Mutating a nanobody against Pasteurella multocida PM0491

The starting design is a nanobody that lies against a largely helical face of PM0491, an uncharacterized protein from Pasteurella multocida, using all three CDRs and part of its framework. Every interface here is a computer model, and every effect on binding is calculated from those models rather than measured.

Target sequence: MQLVFSYIEHKSQVIPVCFWKENHQLHPLTGYLNDPMGGLNYFAFLDKVLSMLRDEDIQQGDISSNSWGVEIHGDQVYFCFLFAQEDTSLHFALSRAVLIDILVLWLAFRSQKPVAGYQEVLSFAEA

Starting nanobody: QWQLVESGGGLVQAGGSLRLSCTASGFTFSDYWMGWYRQTAGNEREWVAFILTDGFTIYADSVKGRFTISRDNAKNTVYLQMNSLKPEDTAVYYCAALYITEYGGILYWGQGTPVTVSS

Predicted starting complex, target first:
Amino acid sequence: MQLVFSYIEHKSQVIPVCFWKENHQLHPLTGYLNDPMGGLNYFAFLDKVLSMLRDEDIQQGDISSNSWGVEIHGDQVYFCFLFAQEDTSLHFALSRAVLIDILVLWLAFRSQKPVAGYQEVLSFAEA
Amino acid sequence: QWQLVESGGGLVQAGGSLRLSCTASGFTFSDYWMGWYRQTAGNEREWVAFILTDGFTIYADSVKGRFTISRDNAKNTVYLQMNSLKPEDTAVYYCAALYITEYGGILYWGQGTPVTVSS
């Protein structure tokens, strides 16, 4: 499975987006990374999430975004869509360690000067 | 004022090893996440490895078990030990320095060091 980080031109702005290379449909992980956080403190939100994920004393924790319910359970992280929590097609589970890796790289990607068309690709084994 | 200088690239046969170094100046090295990216001609730049300020490391799946990132804060230097090299590891390797705060981040690049792995 390949996760793509991309800068795209949208309404005369260059913005970062995240999507699966072979399937651009709504997915919990890409939904979470793309979720609008009210704008002002996006780095603060992700920095806090990363801090919680790396704290081994936290075995249960809530790292939800505005639209995605996301919970730490031991070595796993579980996702659901907050506005349709019974929709199991929008449930997802991911290794806590893999989510740490993704967030480090997402923060690094978003810290670059935006250049339309620039992409980075993450390849990882399916769980 | 800010500088990242890579060294250690070159030509090596498949199965061989190289150690890349990146020496930093003009900033407080210990406050930065350090990383390596690589780029082949006509392709996207891809990440290889990162090492955070506390020594936590991440690796691309394509290099796990073969490459090791490390840092020496006293020498302002980050290293990439590349073992069991394959022709597909041929690329220009770039050092990166990343400063992350809760309010934003800043990424700096080196100029790159070429690595060629022959079969």

Numbering runs sequentially along each chain and follows no antibody scheme. From CDR2, Phe50, Leu52, Phe56 and Ile58 cover the target helix bearing Ile100, Asp101, Val104, Leu105 and Ala108, while binder Asp54 forms a salt bridge with target Arg54. Trp33 in CDR1 rests on target Leu50 and Val104. In CDR3, Leu98 meets target Ala108, and Glu102 and Leu107 make main-chain hydrogen bonds with target Ala44 and Ser111, respectively. Framework residues Glu44, Trp47 and Asp61 reach target Gln119, Leu105 and Ala125. Each variant is built on the best design so far, the incumbent, and compared with it; mutations always refer to the binder.

Thr101→Phe changes a CDR3 residue that only grazes target Phe43. Computed binding goes down sharply, and the starting design stays. The nanobody no longer has a reliable placement, perhaps because the loop cannot fit a ring in place of a small polar side chain.

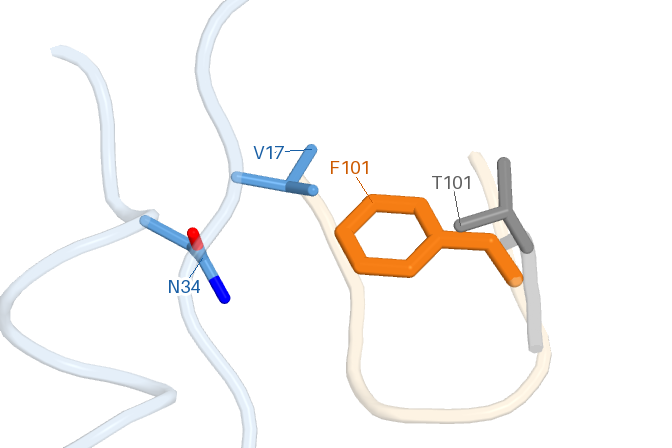
Thr101→Phe near target Val17 and Asn34, with the old binder laid onto the new pose, the old side chain gray, the new one orange and target residues blue. These views use one predicted model apiece and draw its polar contacts as dashes; some don't hold up in repeat predictions, and the text doesn't count them.

Gly105→Tyr adds a side chain where CDR3 lightly brushes target Phe43 and Ser111. This variant is predicted to bind far more weakly and is dropped. No convincing pose emerges. Glycine takes little room and allows unusual backbone angles, and the loop may depend on either property.

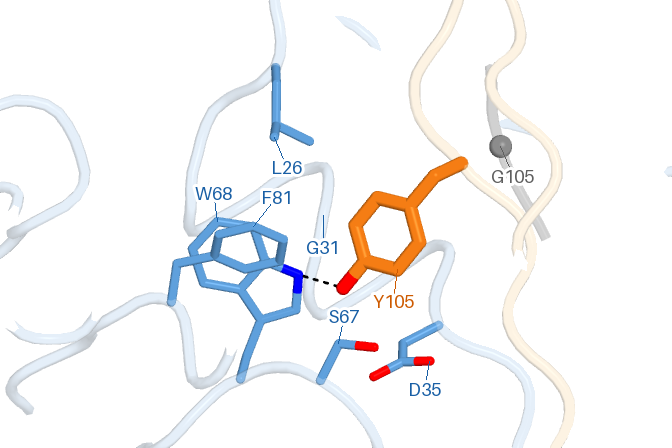
Gly105→Tyr with target Leu26, Gly31, Asp35, Ser67, Trp68 and Phe81, the old binder overlaid on the new pose.

Tyr103→Asp puts a short acid in place of a CDR3 ring that skims target Asn41 and Phe43. The mutation is expected to enhance affinity greatly, and the variant becomes the incumbent. Asp103 itself hardly reaches Asn41, but binder Ile100 now packs against target Leu107. The benefit may come from the loop settling differently, since the aspartate's own contacts do not explain it.

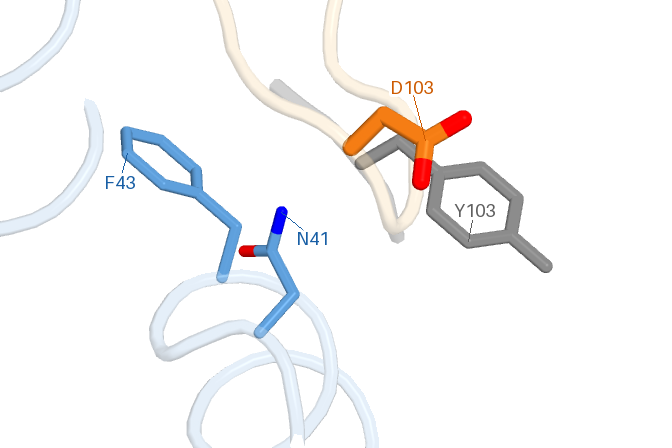
Tyr103→Asp beside target Asn41 and Phe43.

Phe56→Tyr + Ile100→Lys alters two packing residues: the phenylalanine lies on target Arg54 and Ile100, and the isoleucine on target Leu107. The pair is predicted to be deleterious and is not kept. Tyr56 retains its packing and adds a hydrogen bond to target Asp101, and Lys100 forms a salt bridge with target Asp47. The framework gains contacts too, but binder Trp33 leaves target Leu107, Phe50 leaves target Val104, and Glu102 loses its backbone bond to target Ala44. The new polar pairs probably do not repay the lost hydrophobic packing, though neither mutation can be blamed alone.

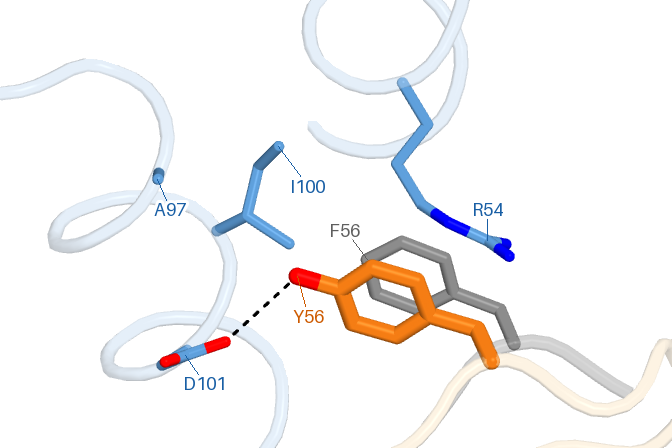
Phe56→Tyr among target Arg54, Ala97, Ile100 and Asp101.

Leu98→Phe enlarges the CDR3 side chain that sits on target Ala108. Computed binding falls steeply, so leucine stays. The model cannot place this variant with confidence. An alanine lets a partner come close to the helix, and a rigid ring plausibly needs more space than this approach leaves.

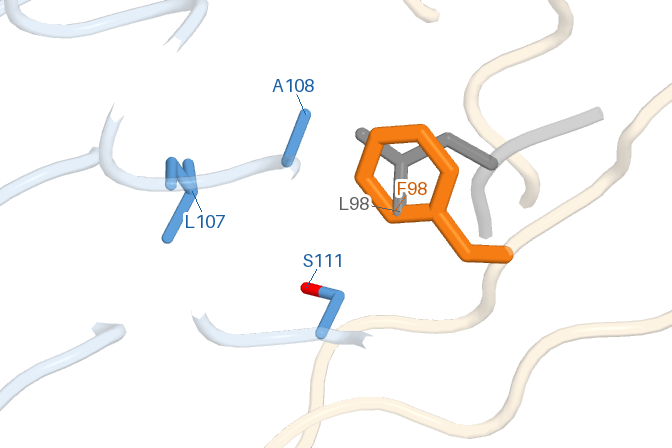
Leu98→Phe with target Leu107, Ala108 and Ser111.

Gly105→Gln introduces a flexible polar side chain at the glycine bordering target Phe43 and Ser111. It is expected to reduce affinity severely and is discarded. As with tyrosine, the pose is uncertain, which suggests that losing glycine matters more than the chemistry of its replacement.

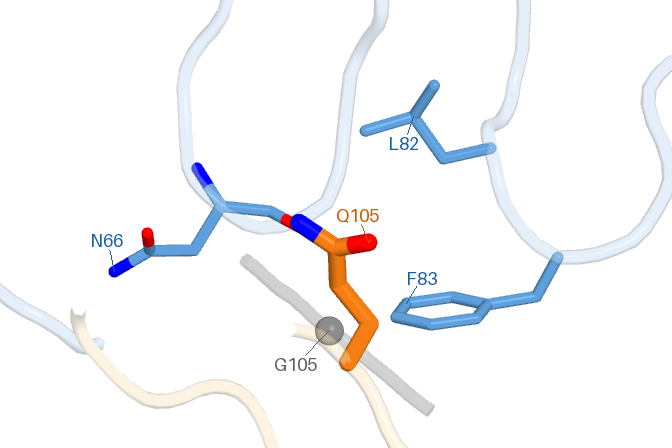
Gln105 replacing glycine near target Asn66, Leu82 and Phe83, with the old binder superposed on the new pose.

Gly104→Leu changes the neighbouring glycine, which has marginal contact with target Phe43. The variant is predicted to bind more weakly, leaving the incumbent in place. Leucine still only brushes Phe43, although binder Ile100 now packs on that ring and binder Asp61 bonds to the backbone of target Ala125. Those gains do not account for the decline; the loop may be giving up flexibility for a side chain that buries little.

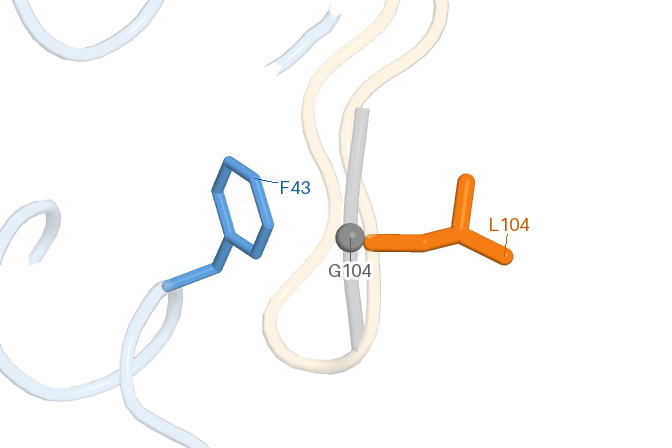
Gly104→Leu next to target Phe43.

Tyr99→Lys replaces a CDR3 residue that has no persistent contact with the target. Computed binding goes up, and Lys99 joins Asp103 in the incumbent. The lysine makes no lasting contact either. Binder Ile100 gains target Phe43 and Asp61 bonds to the backbone of target Ala125, while binder Glu102 leaves target Ala44 and binder Leu107 loses its backbone bond to target Ser111. The effect looks indirect, and because the same gains accompanied Gly104→Leu, they are not a sufficient explanation.

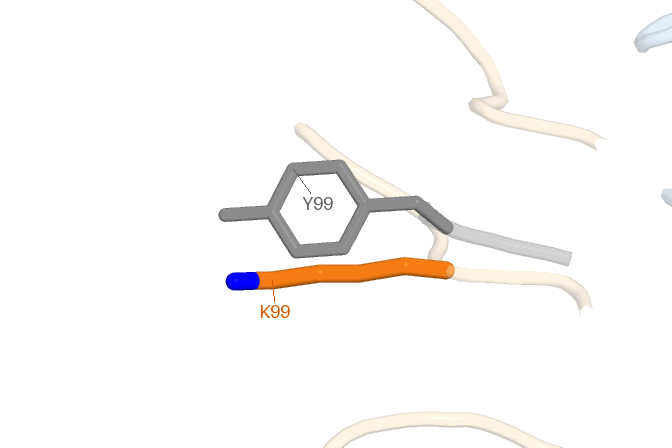
Tyr99→Lys, with no target residue near enough to draw.

Thr101→Val + Gly105→Leu makes two CDR3 positions more hydrophobic; both lightly touch target Phe43, and the glycine also grazes target Ser111. The combination is predicted to be strongly deleterious and is set aside. It yields no dependable pose. Losing Gly105 could be enough, judging by the earlier variants, so the effect of valine remains unknown.

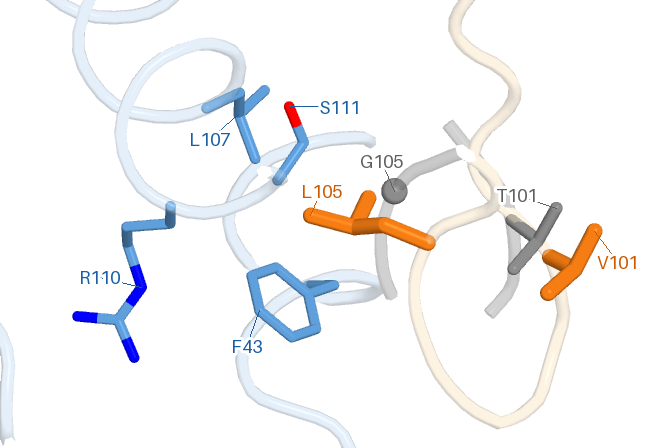
Thr101→Val + Gly105→Leu with target Phe43, Leu107, Arg110 and Ser111.

Glu102→Tyr replaces a CDR3 acid whose backbone now hydrogen-bonds to target Asn41. The variant is predicted to bind much more weakly, and glutamate is retained. There is no trustworthy interface to inspect. A backbone bond need not depend on the side chain, so the ring may instead disturb how the loop lies.

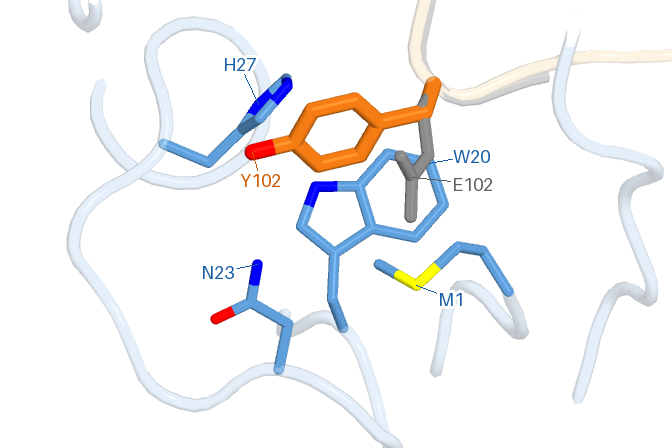
Glu102→Tyr near target Met1, Trp20, Asn23 and His27, with the old binder laid onto the new pose.

Phe50→Val + Ile58→Asn moves to CDR2. Both original residues cover target Val104 and Leu105, with Phe50 extending to target Ala108 and Ile58 to target Asp101. Computed binding drops a long way, and neither mutation is kept. The complex has no well-defined arrangement. Shrinking one side chain and making the other polar probably strips the cover from this hydrophobic patch, but their shares cannot be separated.

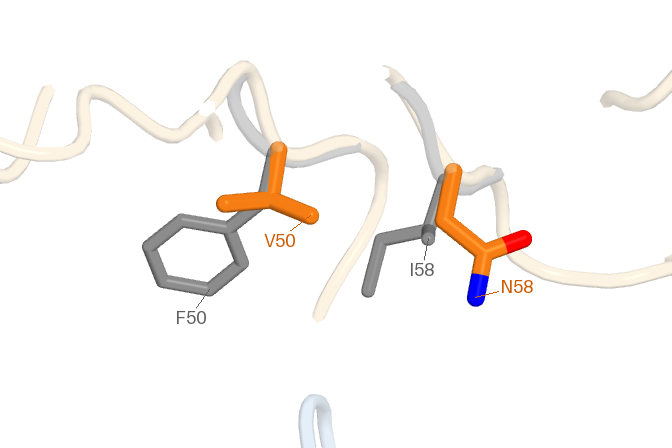
Phe50→Val + Ile58→Asn, with the old binder overlaid on the new pose and no target residue close enough to show.

Asp103→Asn removes the charge from a residue in glancing contact with target Asn41. It is predicted to be roughly neutral, so the incumbent stands. Asn103 brushes target Leu40 and Phe43; in the framework, Glu44 shifts from target Gln119 to Tyr118, and Arg45 bonds to target Gln112. The earlier gain at position 103 therefore seems not to require a negative charge.

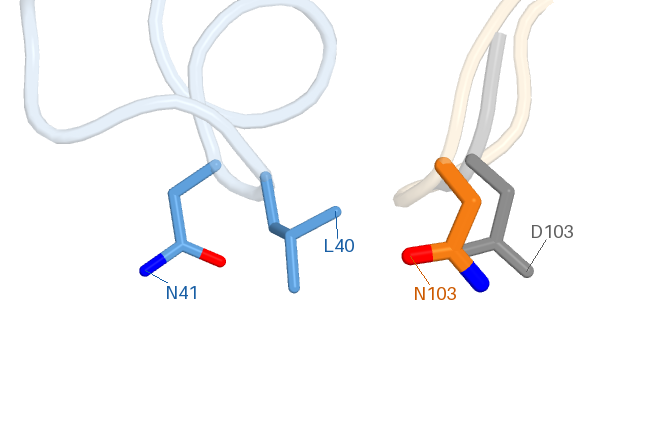
Asp103→Asn beside target Leu40 and Asn41.

Trp33→Ala + Glu102→Thr changes the CDR1 ring lying across target Leu50, Val104 and Leu107, along with the residue whose backbone bonds to target Asn41. Together they are expected to reduce affinity, and they are not carried forward. Ala33 makes no stable contact, binder Phe50 loses target Ala108, and binder Phe56 comes away from target Arg54 and Ile100. Thr102 packs on target Ala44 and a few contacts form elsewhere, but these apparently cannot offset the looser aromatic packing. Either mutation could contribute.

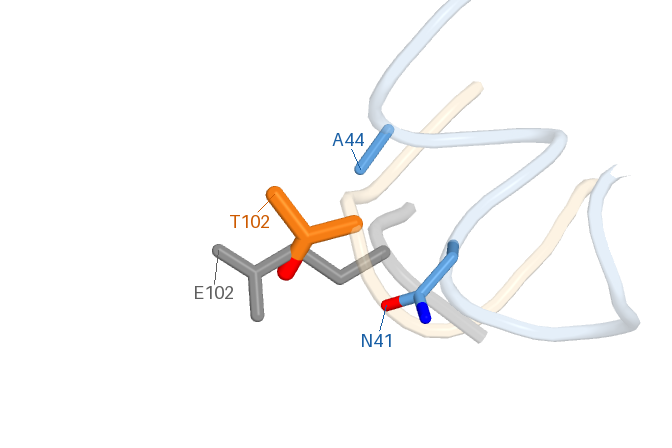
Glu102→Thr with target Asn41 and Ala44.

Phe50→Met + Ile58→Met puts flexible hydrophobic chains at the two CDR2 positions covering target Asp101, Val104, Leu105 and Ala108. This variant is predicted to bind far more weakly and is dropped. Again the nanobody finds no settled pose. Taken with the valine and asparagine pair, this suggests that hydrophobicity alone is insufficient and that shape matters at one or both positions.

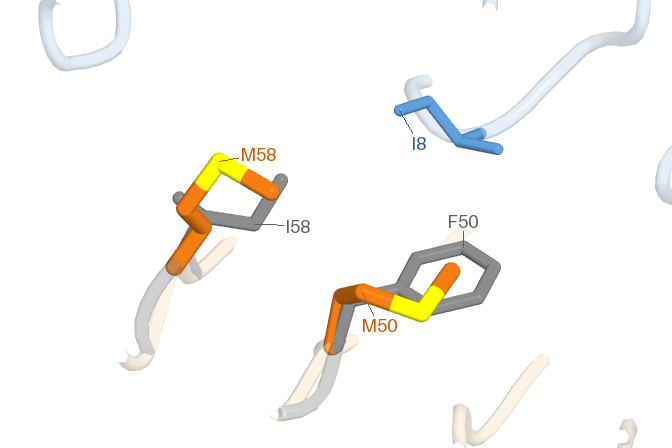
Phe50→Met + Ile58→Met near target Ile8, with the old binder superposed on the new pose.

Trp33→Tyr + Asp103→Tyr puts a smaller ring where tryptophan covers target Leu50, Val104 and Leu107, and restores the original residue where aspartate grazes target Asn41. Computed binding goes up slightly, making this the incumbent. Tyr33 only lightly touches target Asp47, Leu50 and Val104, Tyr103 has no lasting contact, and binder Ile58 loses target Leu105. These contacts do not explain the gain. Since removing Tyr103 helped earlier, its effect may depend on Lys99, or Tyr33 may compensate for its return.

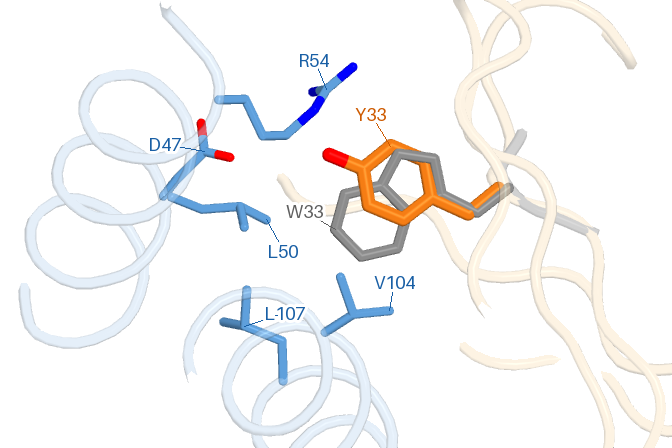
Trp33→Tyr among target Asp47, Leu50, Arg54, Val104 and Leu107.

Glu102→Asp shortens an acid that now just skims target Leu40 and Asn41. Computed binding is essentially unchanged, and glutamate stays. Aspartate brushes the same residues plus target Phe43 and Ala44, consistent with a peripheral site that accepts a conservative change.

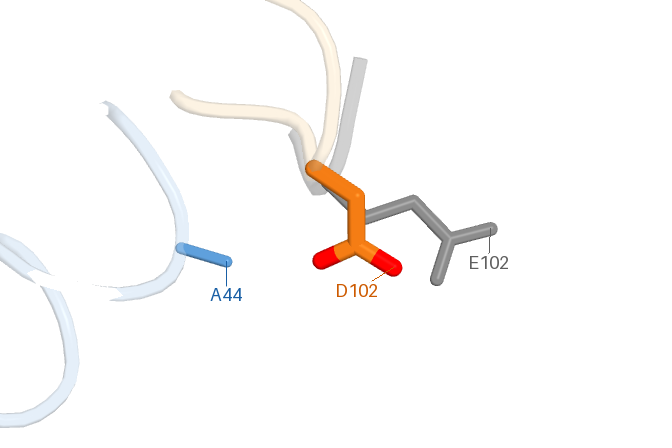
Glu102→Asp beside target Ala44.

Gly105→His places an imidazole at the glycine still in faint contact with target Phe43 and Ser111. It is expected to reduce affinity greatly, and the incumbent holds. This time there is an interface to read: histidine packs against both residues and bonds to the Ser111 backbone. Binder Tyr33 also bonds to target Asp47 and packs on Leu50, and binder Arg45 meets target Tyr118. The added contacts leave the loss unexplained, but a cost in loop geometry or crowding would fit every replacement of this glycine.

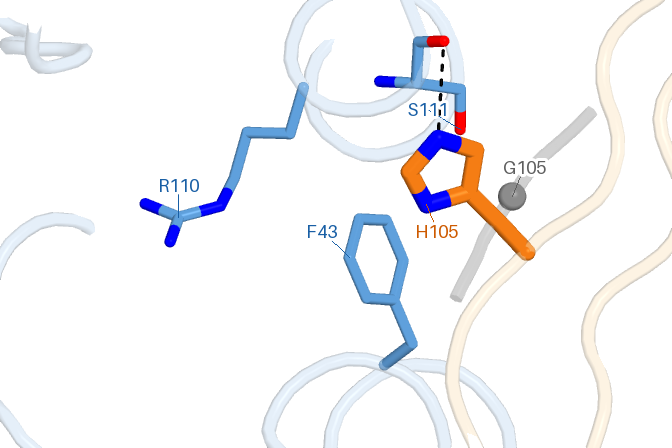
Gly105→His with target Phe43, Arg110 and Ser111.

The best design overall carries Trp33→Tyr + Tyr99→Lys, with position 103 back at tyrosine. It is predicted to bind far more tightly than the starting design, and its interface is modelled with confidence.

Final nanobody: QWQLVESGGGLVQAGGSLRLSCTASGFTFSDYYMGWYRQTAGNEREWVAFILTDGFTIYADSVKGRFTISRDNAKNTVYLQMNSLKPEDTAVYYCAALKITEYGGILYWGQGTPVTVSS

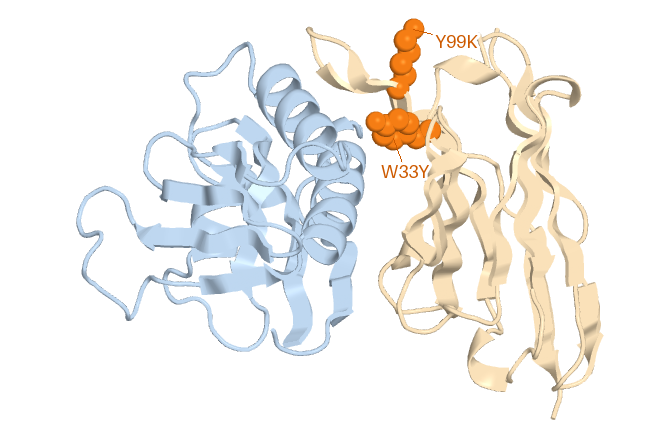
The whole final complex, with the target pale blue, the binder pale orange and side chains that differ from the start as orange spheres.

The predictions favor a binder that fits shaped hydrophobic side chains over target Val104, Leu105 and Ala108. Binder Trp47, Phe50, Leu52, Ile58 and Leu98 provide that cover, with the ring at 50 and branched chain at 58 best kept together and leucine preferred to phenylalanine at 98. On one flank, binder Asp54 pairs with target Arg54 while Phe56 lies on target Arg54 and Ile100. On the other, the binder's aliphatic Ile100 meets target Phe43, Asp47 and Leu107. Binder Leu107 and Trp109 extend the interface to target Gln112, and binder Glu44 reaches target Gln119 and Val121.

Around this core, the models favor an aromatic residue at binder position 33, lysine over tyrosine at 99, threonine at 101, either acid at 102, and glycine at 104 and especially 105, while the preference at 103 appears to depend on context. They disfavor bulky rings at 98, 101 and 102, and trading hydrophobic packing for polar pairs. Extra contacts alone are a poor guide to computed binding here, and CDR3 residues that scarcely meet the target can matter as much as those that lie against it.